Interviewer: The target is the Trigger factor C-terminal domain-containing protein from Candidatus Woykebacteria.

Target sequence: MADLQKVIDTLKENNVKDEAIAEFVTDLSTLVAQKVQVELTSVLDTDEEMARLDALPDDEMKEQLAALYKEKTGKDIVDVTDEIVDGFVTGFLTEYHKQKLEEQK

Starting minibinder: MDEDEDEDLENLTDEELLARFKRLSYRDIMEEMRAIGPGDQEERREYARQILRLADRAERAFLREALDLVGRDRDRDR

The predicted pose of the binder on its target:
């Protein structure tokens, strides 16, 4: 379970202004959505898959793409989203704490 | 005129990379995969790898931006 609130709290503790934090959250949400789109489309492989999805209106195409992704990987959009956010949160906190330890020396 | 925007993806600044990635859409990806054409699944797979790498680079750029917000508690730049 990703703990984005810890990242937000870290920004506040470092005197980042509320408006910059709000912009950060908005930009992160956009980044996550874009990474989900890339992850889902990355499983398209065969001409048959492309032809089937290309024939659908965008909303139906996205639903079928998510279903294909789950068939091939066992993961749904929530799983992919959680993995992306968790990776970001872990990476941020790991590097932040590493920098904090360096400063205390 | 901004004529050289797409020339060197590896030389983009973090800000440029993030802006480029924010504009990427399902339509763009599907159109590129479709333009590769039937019978060339390997090229389609290579495109998917390029886009996955772009997404990873964008995330790392965003991570650096976030760390810059907290790294030093001043105006954030020189």
């Amino acid at each position: 379970m990703a703990d984005l609130q810890k990242v937000i709290d870290t920004l506040k503790e470092n005197n980042v202004k509320d408006e910059a934090i709000a912009e950060f959250v908005t930009d992160l949400s956009t980044l996550v959505a874009q990474k989900v789109q890339v992850e889902l489309t990355s499983v398209l492989d065969t001409d048959e898959e492309m032809a089937r999805l290309d024939a659908l209106p965008d909303d139906e195409m996205k639903e079928q793409l998510a279903a294909l992704y789950k068939e091939k990987t066992g993961k749904d959009i929530v799983d992919v989203t959680d993995e992306i956010v968790d990776g970001f949160v872990t990476g941020f906190l790991t590097e932040y704490h590493k920098q904090k330890l360096e400063e205390q020396k | 005129m901004d004529e050289d925007e797409d020339e060197d993806l590896e030389n983009l600044t973090d800000e440029e990379l993030l802006a480029r990635f924010k504009r990427l859409s399902y339509r763009d990806i599907m159109e590129e995969m479709r333009a590769i054409g039937p019978g060339d699944q390997e090229e389609r797979r290579e495109y998917a790898r390029q886009i996955l790498r772009l997404a990873d680079r964008a995330e790392r750029a965003f991570l650096r931006e976030a760390l810059d917000l907290v790294g030093r508690d001043r105006d954030r730049d020189r």

Designer: All structures and binding changes here are computed predictions, not laboratory measurements.

Interviewer: Is p.Met33Val/p.Gln41Phe/p.Arg44Ser/p.Leu67Phe likely to harm binding? The first three binder residues touch the target between Leu44 and Met50; Leu67 meets target Phe92, Glu95 and Tyr96.

Designer: Yes, likely very harmful, so the start remains the running best. No reliable pose emerges to explain why.

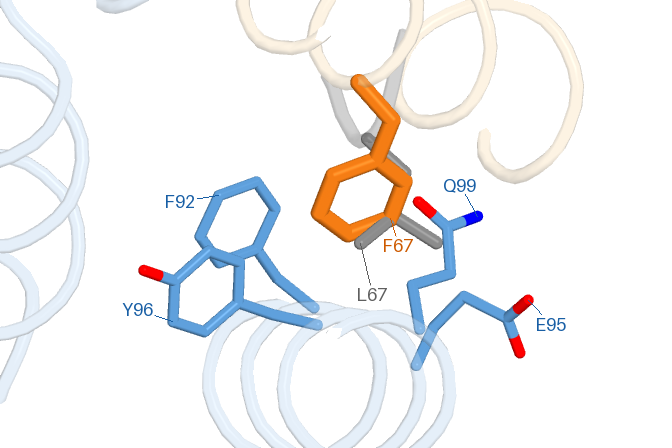
The p.Leu67Phe site, old side chain gray and new orange, with target Phe92, Glu95 and Tyr96 in blue. Each close-up shows one of several predicted models, with close polar atoms joined by dashes; the text goes by what most predictions agree on, which may be fewer bonds.

Interviewer: What is your verdict on p.Phe21Leu/p.Lys22Arg/p.Met33Leu/p.Arg76Tyr? Binder Phe21 covers target Leu31, Gln34, Lys35 and Val38, while Lys22 pairs with target Asp27.

Designer: Unfavourable; predicted binding falls sharply. Leu21 keeps only target Gln34, and Arg22 lacks the salt bridge, probably loosening the binder's first helix.

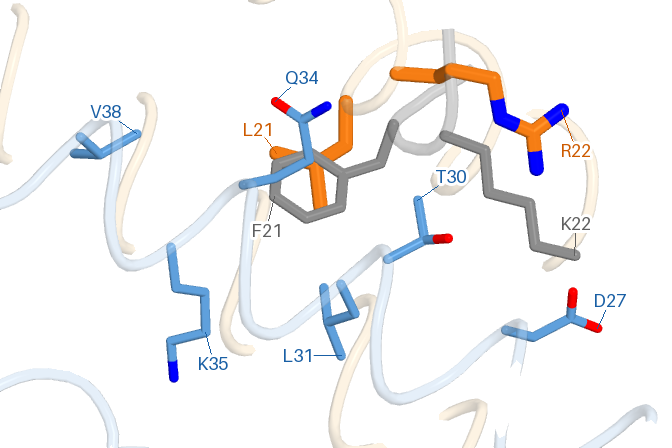
Mutations p.Phe21Leu/p.Lys22Arg beside target Asp27, Leu31 and Gln34.

Interviewer: Does p.Tyr26Gln/p.Arg45Val/p.Asp56Glu/p.Ala58Pro bind more tightly than the running best? Binder Tyr26 lies against target Gln37, Met61 and Leu65; Arg45 and Asp56 form salt bridges.

Designer: No, predicted binding is far weaker, with no dependable pose. Proline may disrupt the binder's third helix, but its effect isn't isolated.

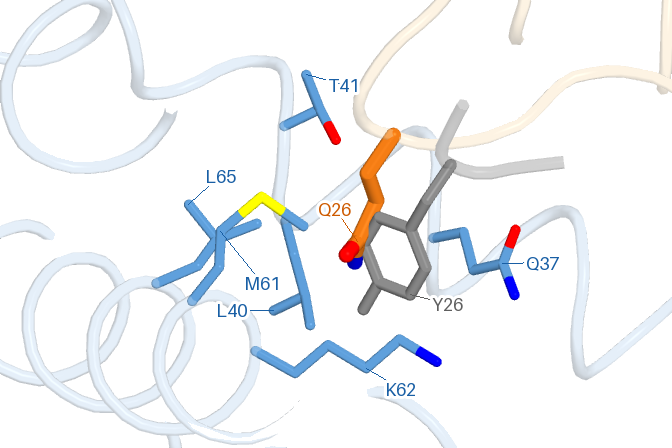
Mutation p.Tyr26Gln beside target Gln37, Met61 and Leu65.

Interviewer: Would p.Ile29Asp/p.Arg34Asn hurt? Binder Ile29 touches target Val38 and Thr41, and Arg34 pairs with target Asp54.

Designer: Yes, it likely would. The replacements hydrogen-bond to target Gln37 and Asp54, apparently poor compensation for nonpolar contact and a charge pair.

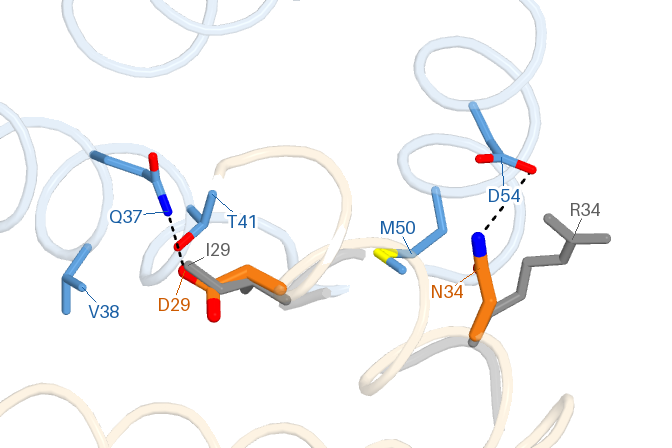
Mutations p.Ile29Asp/p.Arg34Asn near target Gln37, Val38 and Asp54.

Interviewer: How do you judge p.Lys22Glu/p.Ala48Ile/p.Phe62Leu/p.Leu67Ala? Binder Phe62 meets target Phe24 and Phe88, and Leu67 meets target Phe92 and Tyr96.

Designer: Unfavourable; modelled binding drops. Leu62 keeps its partners, but Ala67 cannot reach those rings and Glu22 cannot pair with target Asp27. Either loss could matter.

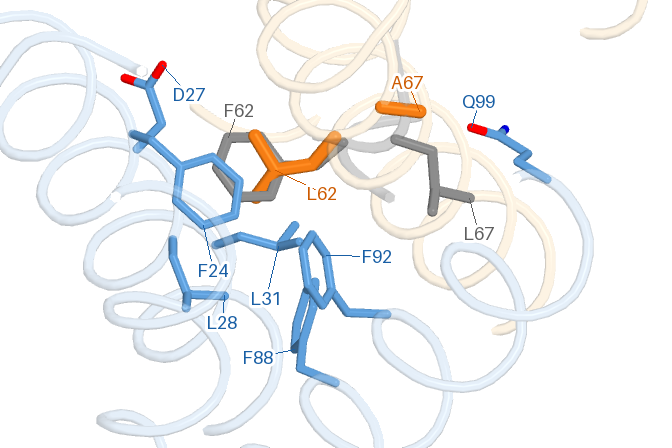
Mutations p.Phe62Leu/p.Leu67Ala with target Phe24, Phe88 and Phe92.

Interviewer: Is p.Tyr26Val/p.Arg34Glu/p.Ile51Phe/p.Glu59Asp tighter? The original residues' target partners include Thr41, Asp54, Val38 and Leu31, respectively.

Designer: No, it is predicted to be much weaker. Binder Glu34 probably repels target Asp54, Val26 reaches less surface, and Phe51 only grazes target Val38.

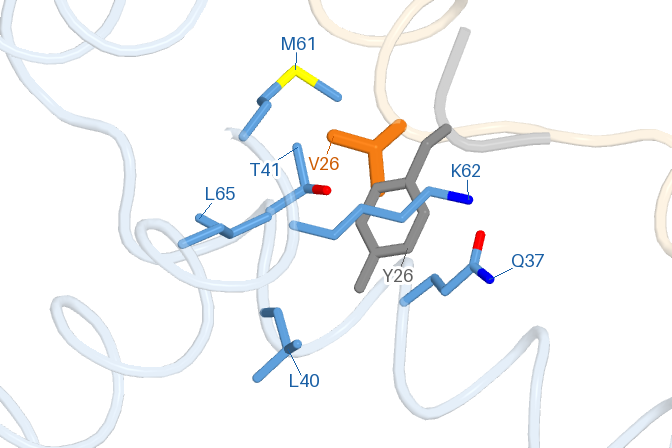
Mutation p.Tyr26Val near target Gln37, Thr41 and Met61.

Interviewer: Is p.Glu59Ile/p.Leu69Met/p.Val70Phe/p.Asp73Gly likely to be harmful? Binder Glu59 pairs with target Lys35, Leu69 touches target Leu11, and Val70 meets target Phe92 and Tyr96.

Designer: Yes, likely harmful. Ile59 gains target Phe88, but Met69 disengages and Phe70 shifts toward target Leu11 and Phe24, suggesting a poorer fit at the helix's end.

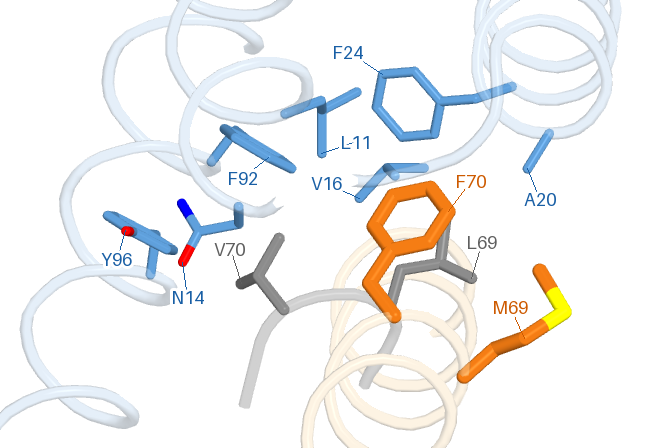
Mutations p.Leu69Met/p.Val70Phe among target Leu11, Phe24 and Phe92.

Interviewer: What verdict would you give p.Ile51Leu/p.Glu59Phe? In the binder's third helix, Ile51 touches target Val38, and Glu59 meets target Leu31 and Lys35.

Designer: Favourable; predicted binding rises, and this design becomes the running best. Leu51 keeps its contact, while Phe59 nestles among target Leu31, Val32, Lys35, Ile84 and Phe88. Burying that largely nonpolar patch plausibly outweighs losing salt bridges to Lys35, though neither mutation is tested alone.

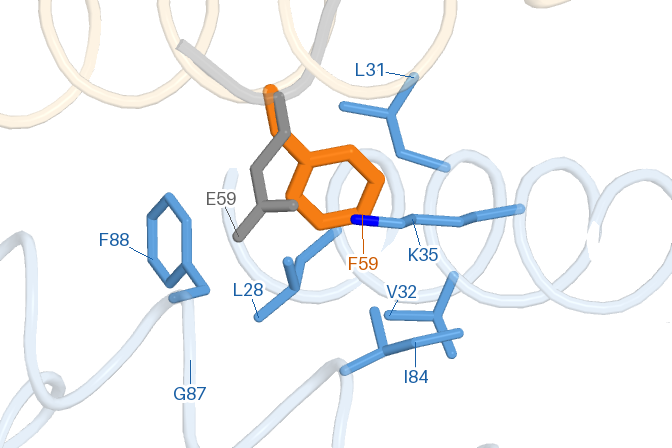
Mutation p.Glu59Phe among target Leu31, Val32, Ile84 and Phe88.

Interviewer: Does p.Leu18Asn/p.Leu63Thr bind more tightly than that? Binder Leu18 touches target Leu31; Leu63 covers target Phe88, Gly91 and Phe92.

Designer: No, computed binding weakens. Asn18 loses contact and Thr63 keeps only target Phe92, so polar replacements seem ill suited to these greasy surfaces.

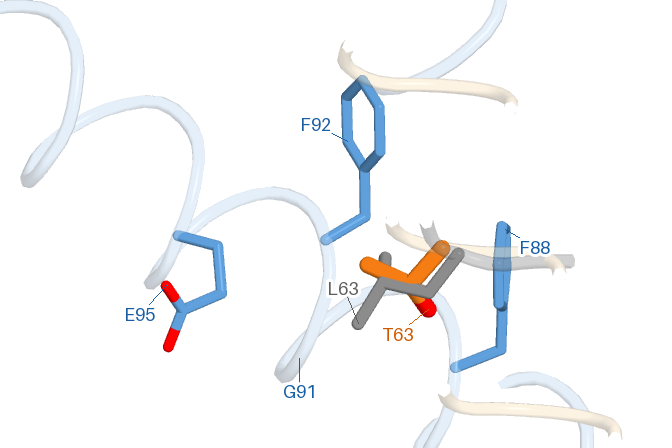
Mutation p.Leu63Thr beside target Phe88, Gly91 and Phe92.

Interviewer: Would p.Leu24Ser/p.Gln41Tyr damage binding? The binder's loop residue Leu24 hydrogen-bonds through its backbone to target Gln34; Gln41 touches target Asp45.

Designer: Yes, that is the prediction. Ser24 keeps the bond and Tyr41 moves to target Asp47. Binder Phe21 and Lys22 lose contacts, which may explain the decline.

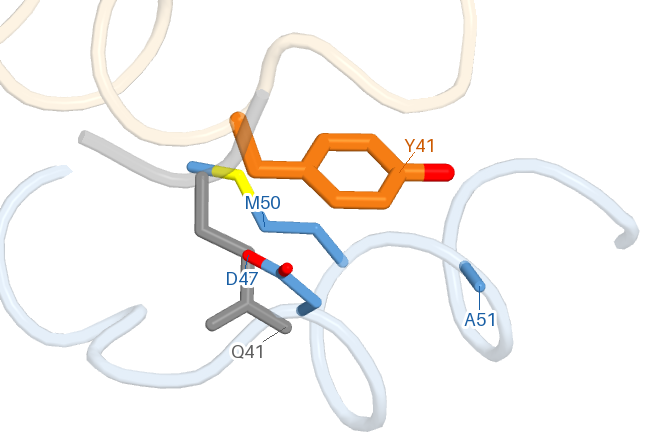
Mutation p.Gln41Tyr near target Asp47 and Met50, with the old binder overlaid on the new pose.

Interviewer: Your verdict on p.Leu24Val/p.Tyr26Gly/p.Phe62Met/p.Val70Ile? Their present target partners include Gln34, Met61, Phe88 and Tyr96, respectively.

Designer: Unfavourable; expected binding goes down. Binder Gly26 retains only a backbone bond and Met62 misses target Phe88, losses that Ile70's added contacts apparently cannot offset.

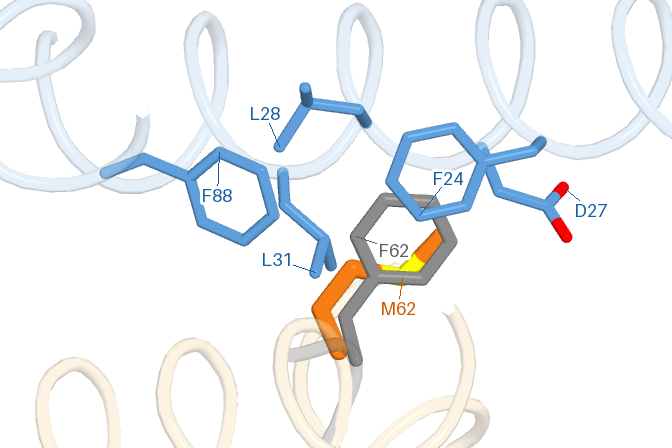
Mutation p.Phe62Met among target Phe24, Leu28 and Phe88.

Interviewer: Does p.Phe21Leu/p.Tyr26Leu/p.Glu31Arg/p.Pro38Ala tighten binding? Both binder rings rest on target helices, Glu31 has no stable partner, and Pro38 brushes target Asp47.

Designer: Yes, it is predicted to bind more tightly, and all four mutations join the running best. The leucines preserve most of the rings' contacts, and Arg31 forms a salt bridge with target Asp54. Better charge matching may help, although the mutations cannot be credited separately.

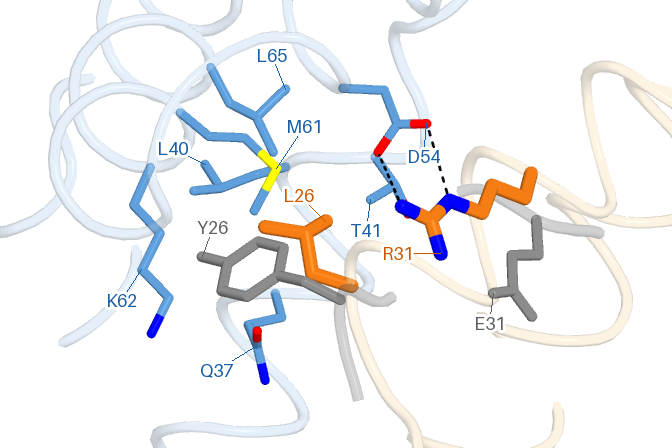
Mutations p.Tyr26Leu/p.Glu31Arg with target Gln37, Asp54 and Met61.

Interviewer: Is p.Lys22Met/p.Arg44Gln/p.Phe59Glu/p.Phe62Tyr harmful? Binder Lys22 and Arg44 pair with target Asp27 and Asp47; both phenylalanines touch target Leu31 and Phe88.

Designer: Yes, likely severely. Both charge pairs vanish, and Glu59 gives up target Val32 and Ile84. Its restored salt bridge to target Lys35 seems insufficient.

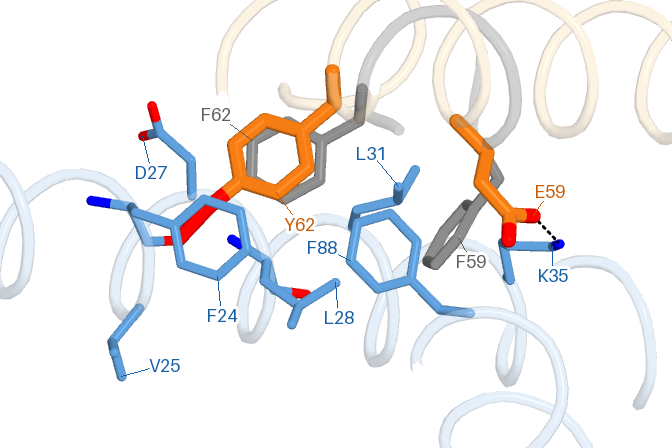
Mutations p.Phe59Glu/p.Phe62Tyr near target Phe24, Lys35 and Phe88.

Interviewer: How would you rate p.Leu24Phe/p.Arg27Lys/p.Leu51Val/p.Leu52Ala? Binder Arg27 bridges target Asp54 and Asp58, and Leu52 rests on target Val38.

Designer: Very unfavourable; predicted binding plunges. Lys27 loses the salt bridge to target Asp54 and Ala52 scarcely reaches target Val38, both plausible causes.

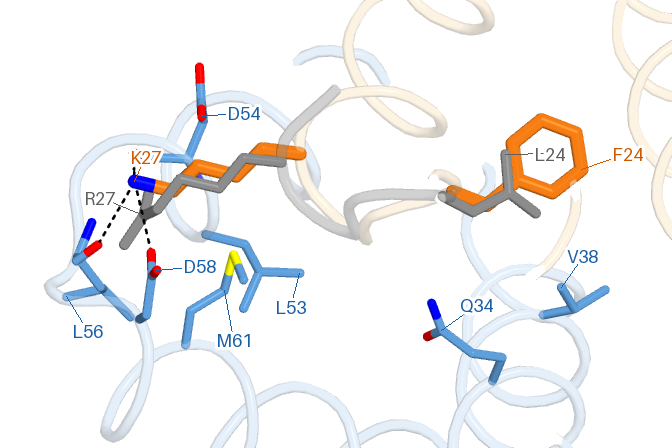
Mutations p.Leu24Phe/p.Arg27Lys beside target Gln34, Asp54 and Asp58.

Interviewer: Does p.Leu21Ala/p.Arg44Met/p.Arg45Gln/p.Asp56Leu improve on the running best? Binder Leu21 touches target Leu31 and Gln34; Arg44 and Asp56 pair with target Asp47 and Lys35.

Designer: No, modelled binding is far weaker. Met44 still touches target Met50, but neither salt bridge survives and Ala21 hardly makes contact. These losses probably add up.

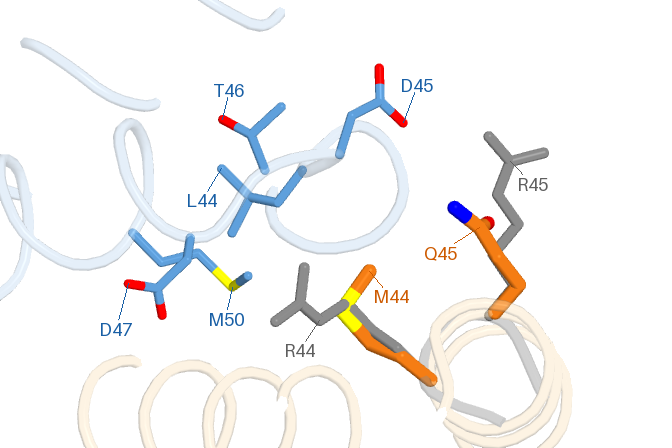
Mutations p.Arg44Met/p.Arg45Gln near target Asp45, Asp47 and Met50.

Interviewer: Would p.Arg23Met/p.Leu51Met/p.Leu63Phe/p.Leu67Phe hurt? Binder Leu63 and Leu67 both lie against target Phe92.

Designer: Yes, a large loss is predicted. Both new rings keep the leucines' partners, so the contacts don't explain it.

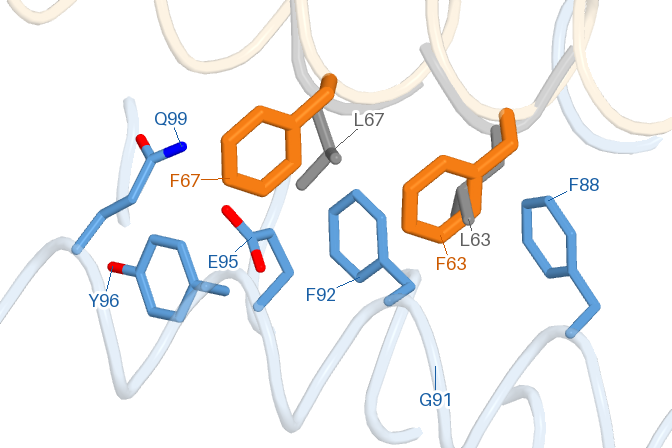
Mutations p.Leu63Phe/p.Leu67Phe with target Phe88, Phe92 and Tyr96.

Interviewer: What is your verdict on p.Leu26Gly/p.Met33Leu? Binder Leu26 touches target Gln37, Met61, Lys62 and Leu65; Met33 touches target Leu44 and Met50.

Designer: Unfavourable; computed binding falls. Leu33 holds the same partners, while Gly26 offers only a backbone bond to target Gln37, making the missing side chain the likelier cause.

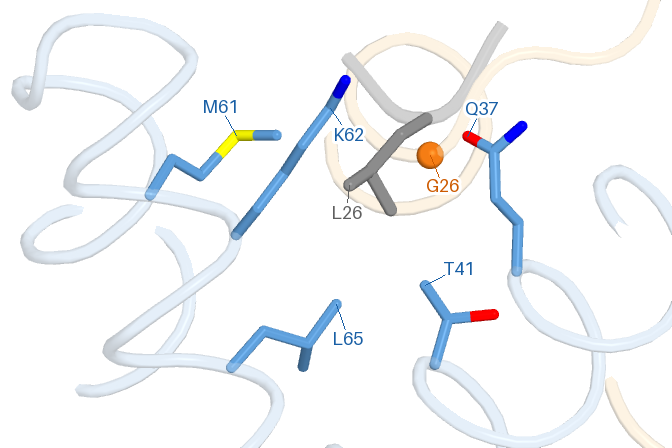
Mutation p.Leu26Gly beside target Gln37, Met61 and Leu65.

Interviewer: Is p.Asp56Asn/p.Leu67Tyr tighter? Binder Asp56 pairs with target Lys35, and Leu67 contacts target Phe92, Glu95 and Tyr96.

Designer: No, predicted binding is weaker. The salt bridge becomes a hydrogen bond, and Tyr67 keeps only target Glu95, perhaps leaving the aromatic patch less covered.

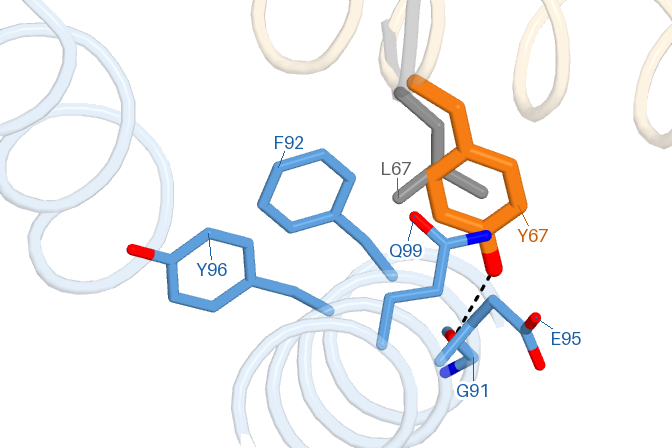
Mutation p.Leu67Tyr near target Phe92, Glu95 and Tyr96.

Interviewer: Is p.Arg31Lys/p.Leu52Tyr/p.Ala55Asp/p.Leu69Ile likely to do harm? Binder Arg31, Leu52 and Ala55 meet target Asp54, Val38 and Lys35, respectively.

Designer: Yes, likely a great deal. Tyr52 gains a hydrogen bond to target Glu39, but Lys31 disengages and the binder's first helix loses backbone bonds to target Gln34, probably a greater cost.

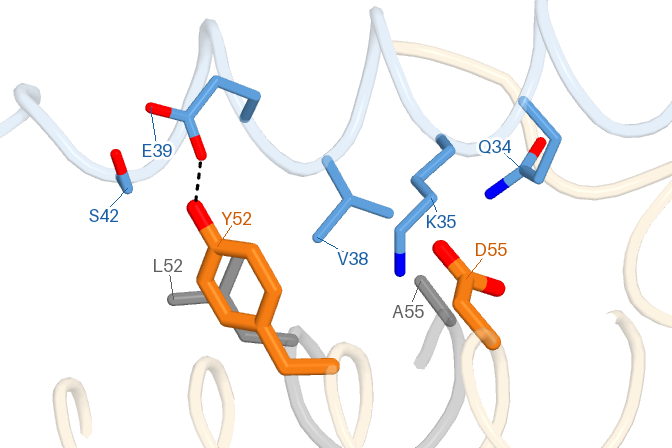
Mutations p.Leu52Tyr/p.Ala55Asp beside target Lys35, Val38 and Glu39.

Interviewer: Which design is best overall?

Designer: The one carrying p.Phe21Leu/p.Tyr26Leu/p.Glu31Arg/p.Pro38Ala/p.Ile51Leu/p.Glu59Phe. It is predicted to bind better than the start, with a confidently modelled interface.

Final sequence: MDEDEDEDLENLTDEELLARLKRLSLRDIMREMRAIGAGDQEERREYARQLLRLADRAFRAFLREALDLVGRDRDRDR

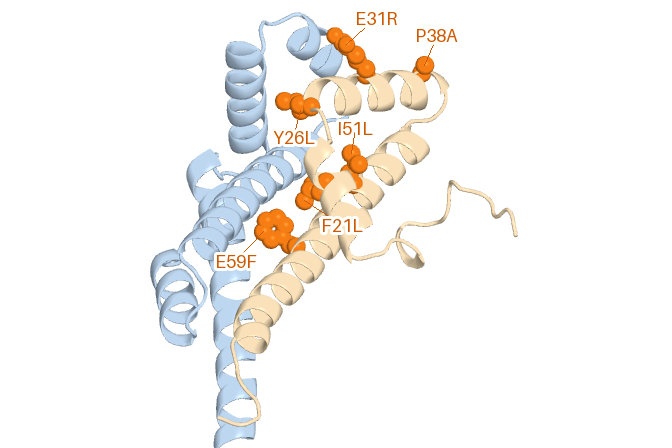
The final complex, with the target pale blue, the binder pale orange and side chains that differ from the start as orange spheres.

Interviewer: What does this target want from a binder?

Designer: The predictions favour a nonpolar face on the binder's third helix: Phe59 and Phe62 against target Leu31 and Phe88, then Leu63, Leu67 and Val70 around target Phe92. Leucine also suits binder positions 18, 21, 26 and 52.

Around that core, they favour binder arginines at 27, 31 and 44 facing target Asp58, Asp54 and Asp47. Binder Lys22 and Asp56 complement target Asp27 and Lys35, and backbone hydrogen bonds hold target Gln34.

They disfavour designs that strip the side chain from binder position 26, put an acid beside target Asp54, make the nonpolar face polar, or place aromatic rings at binder positions 63, 67 or 70. Because the mutations come in groups, each single-position preference remains an inference.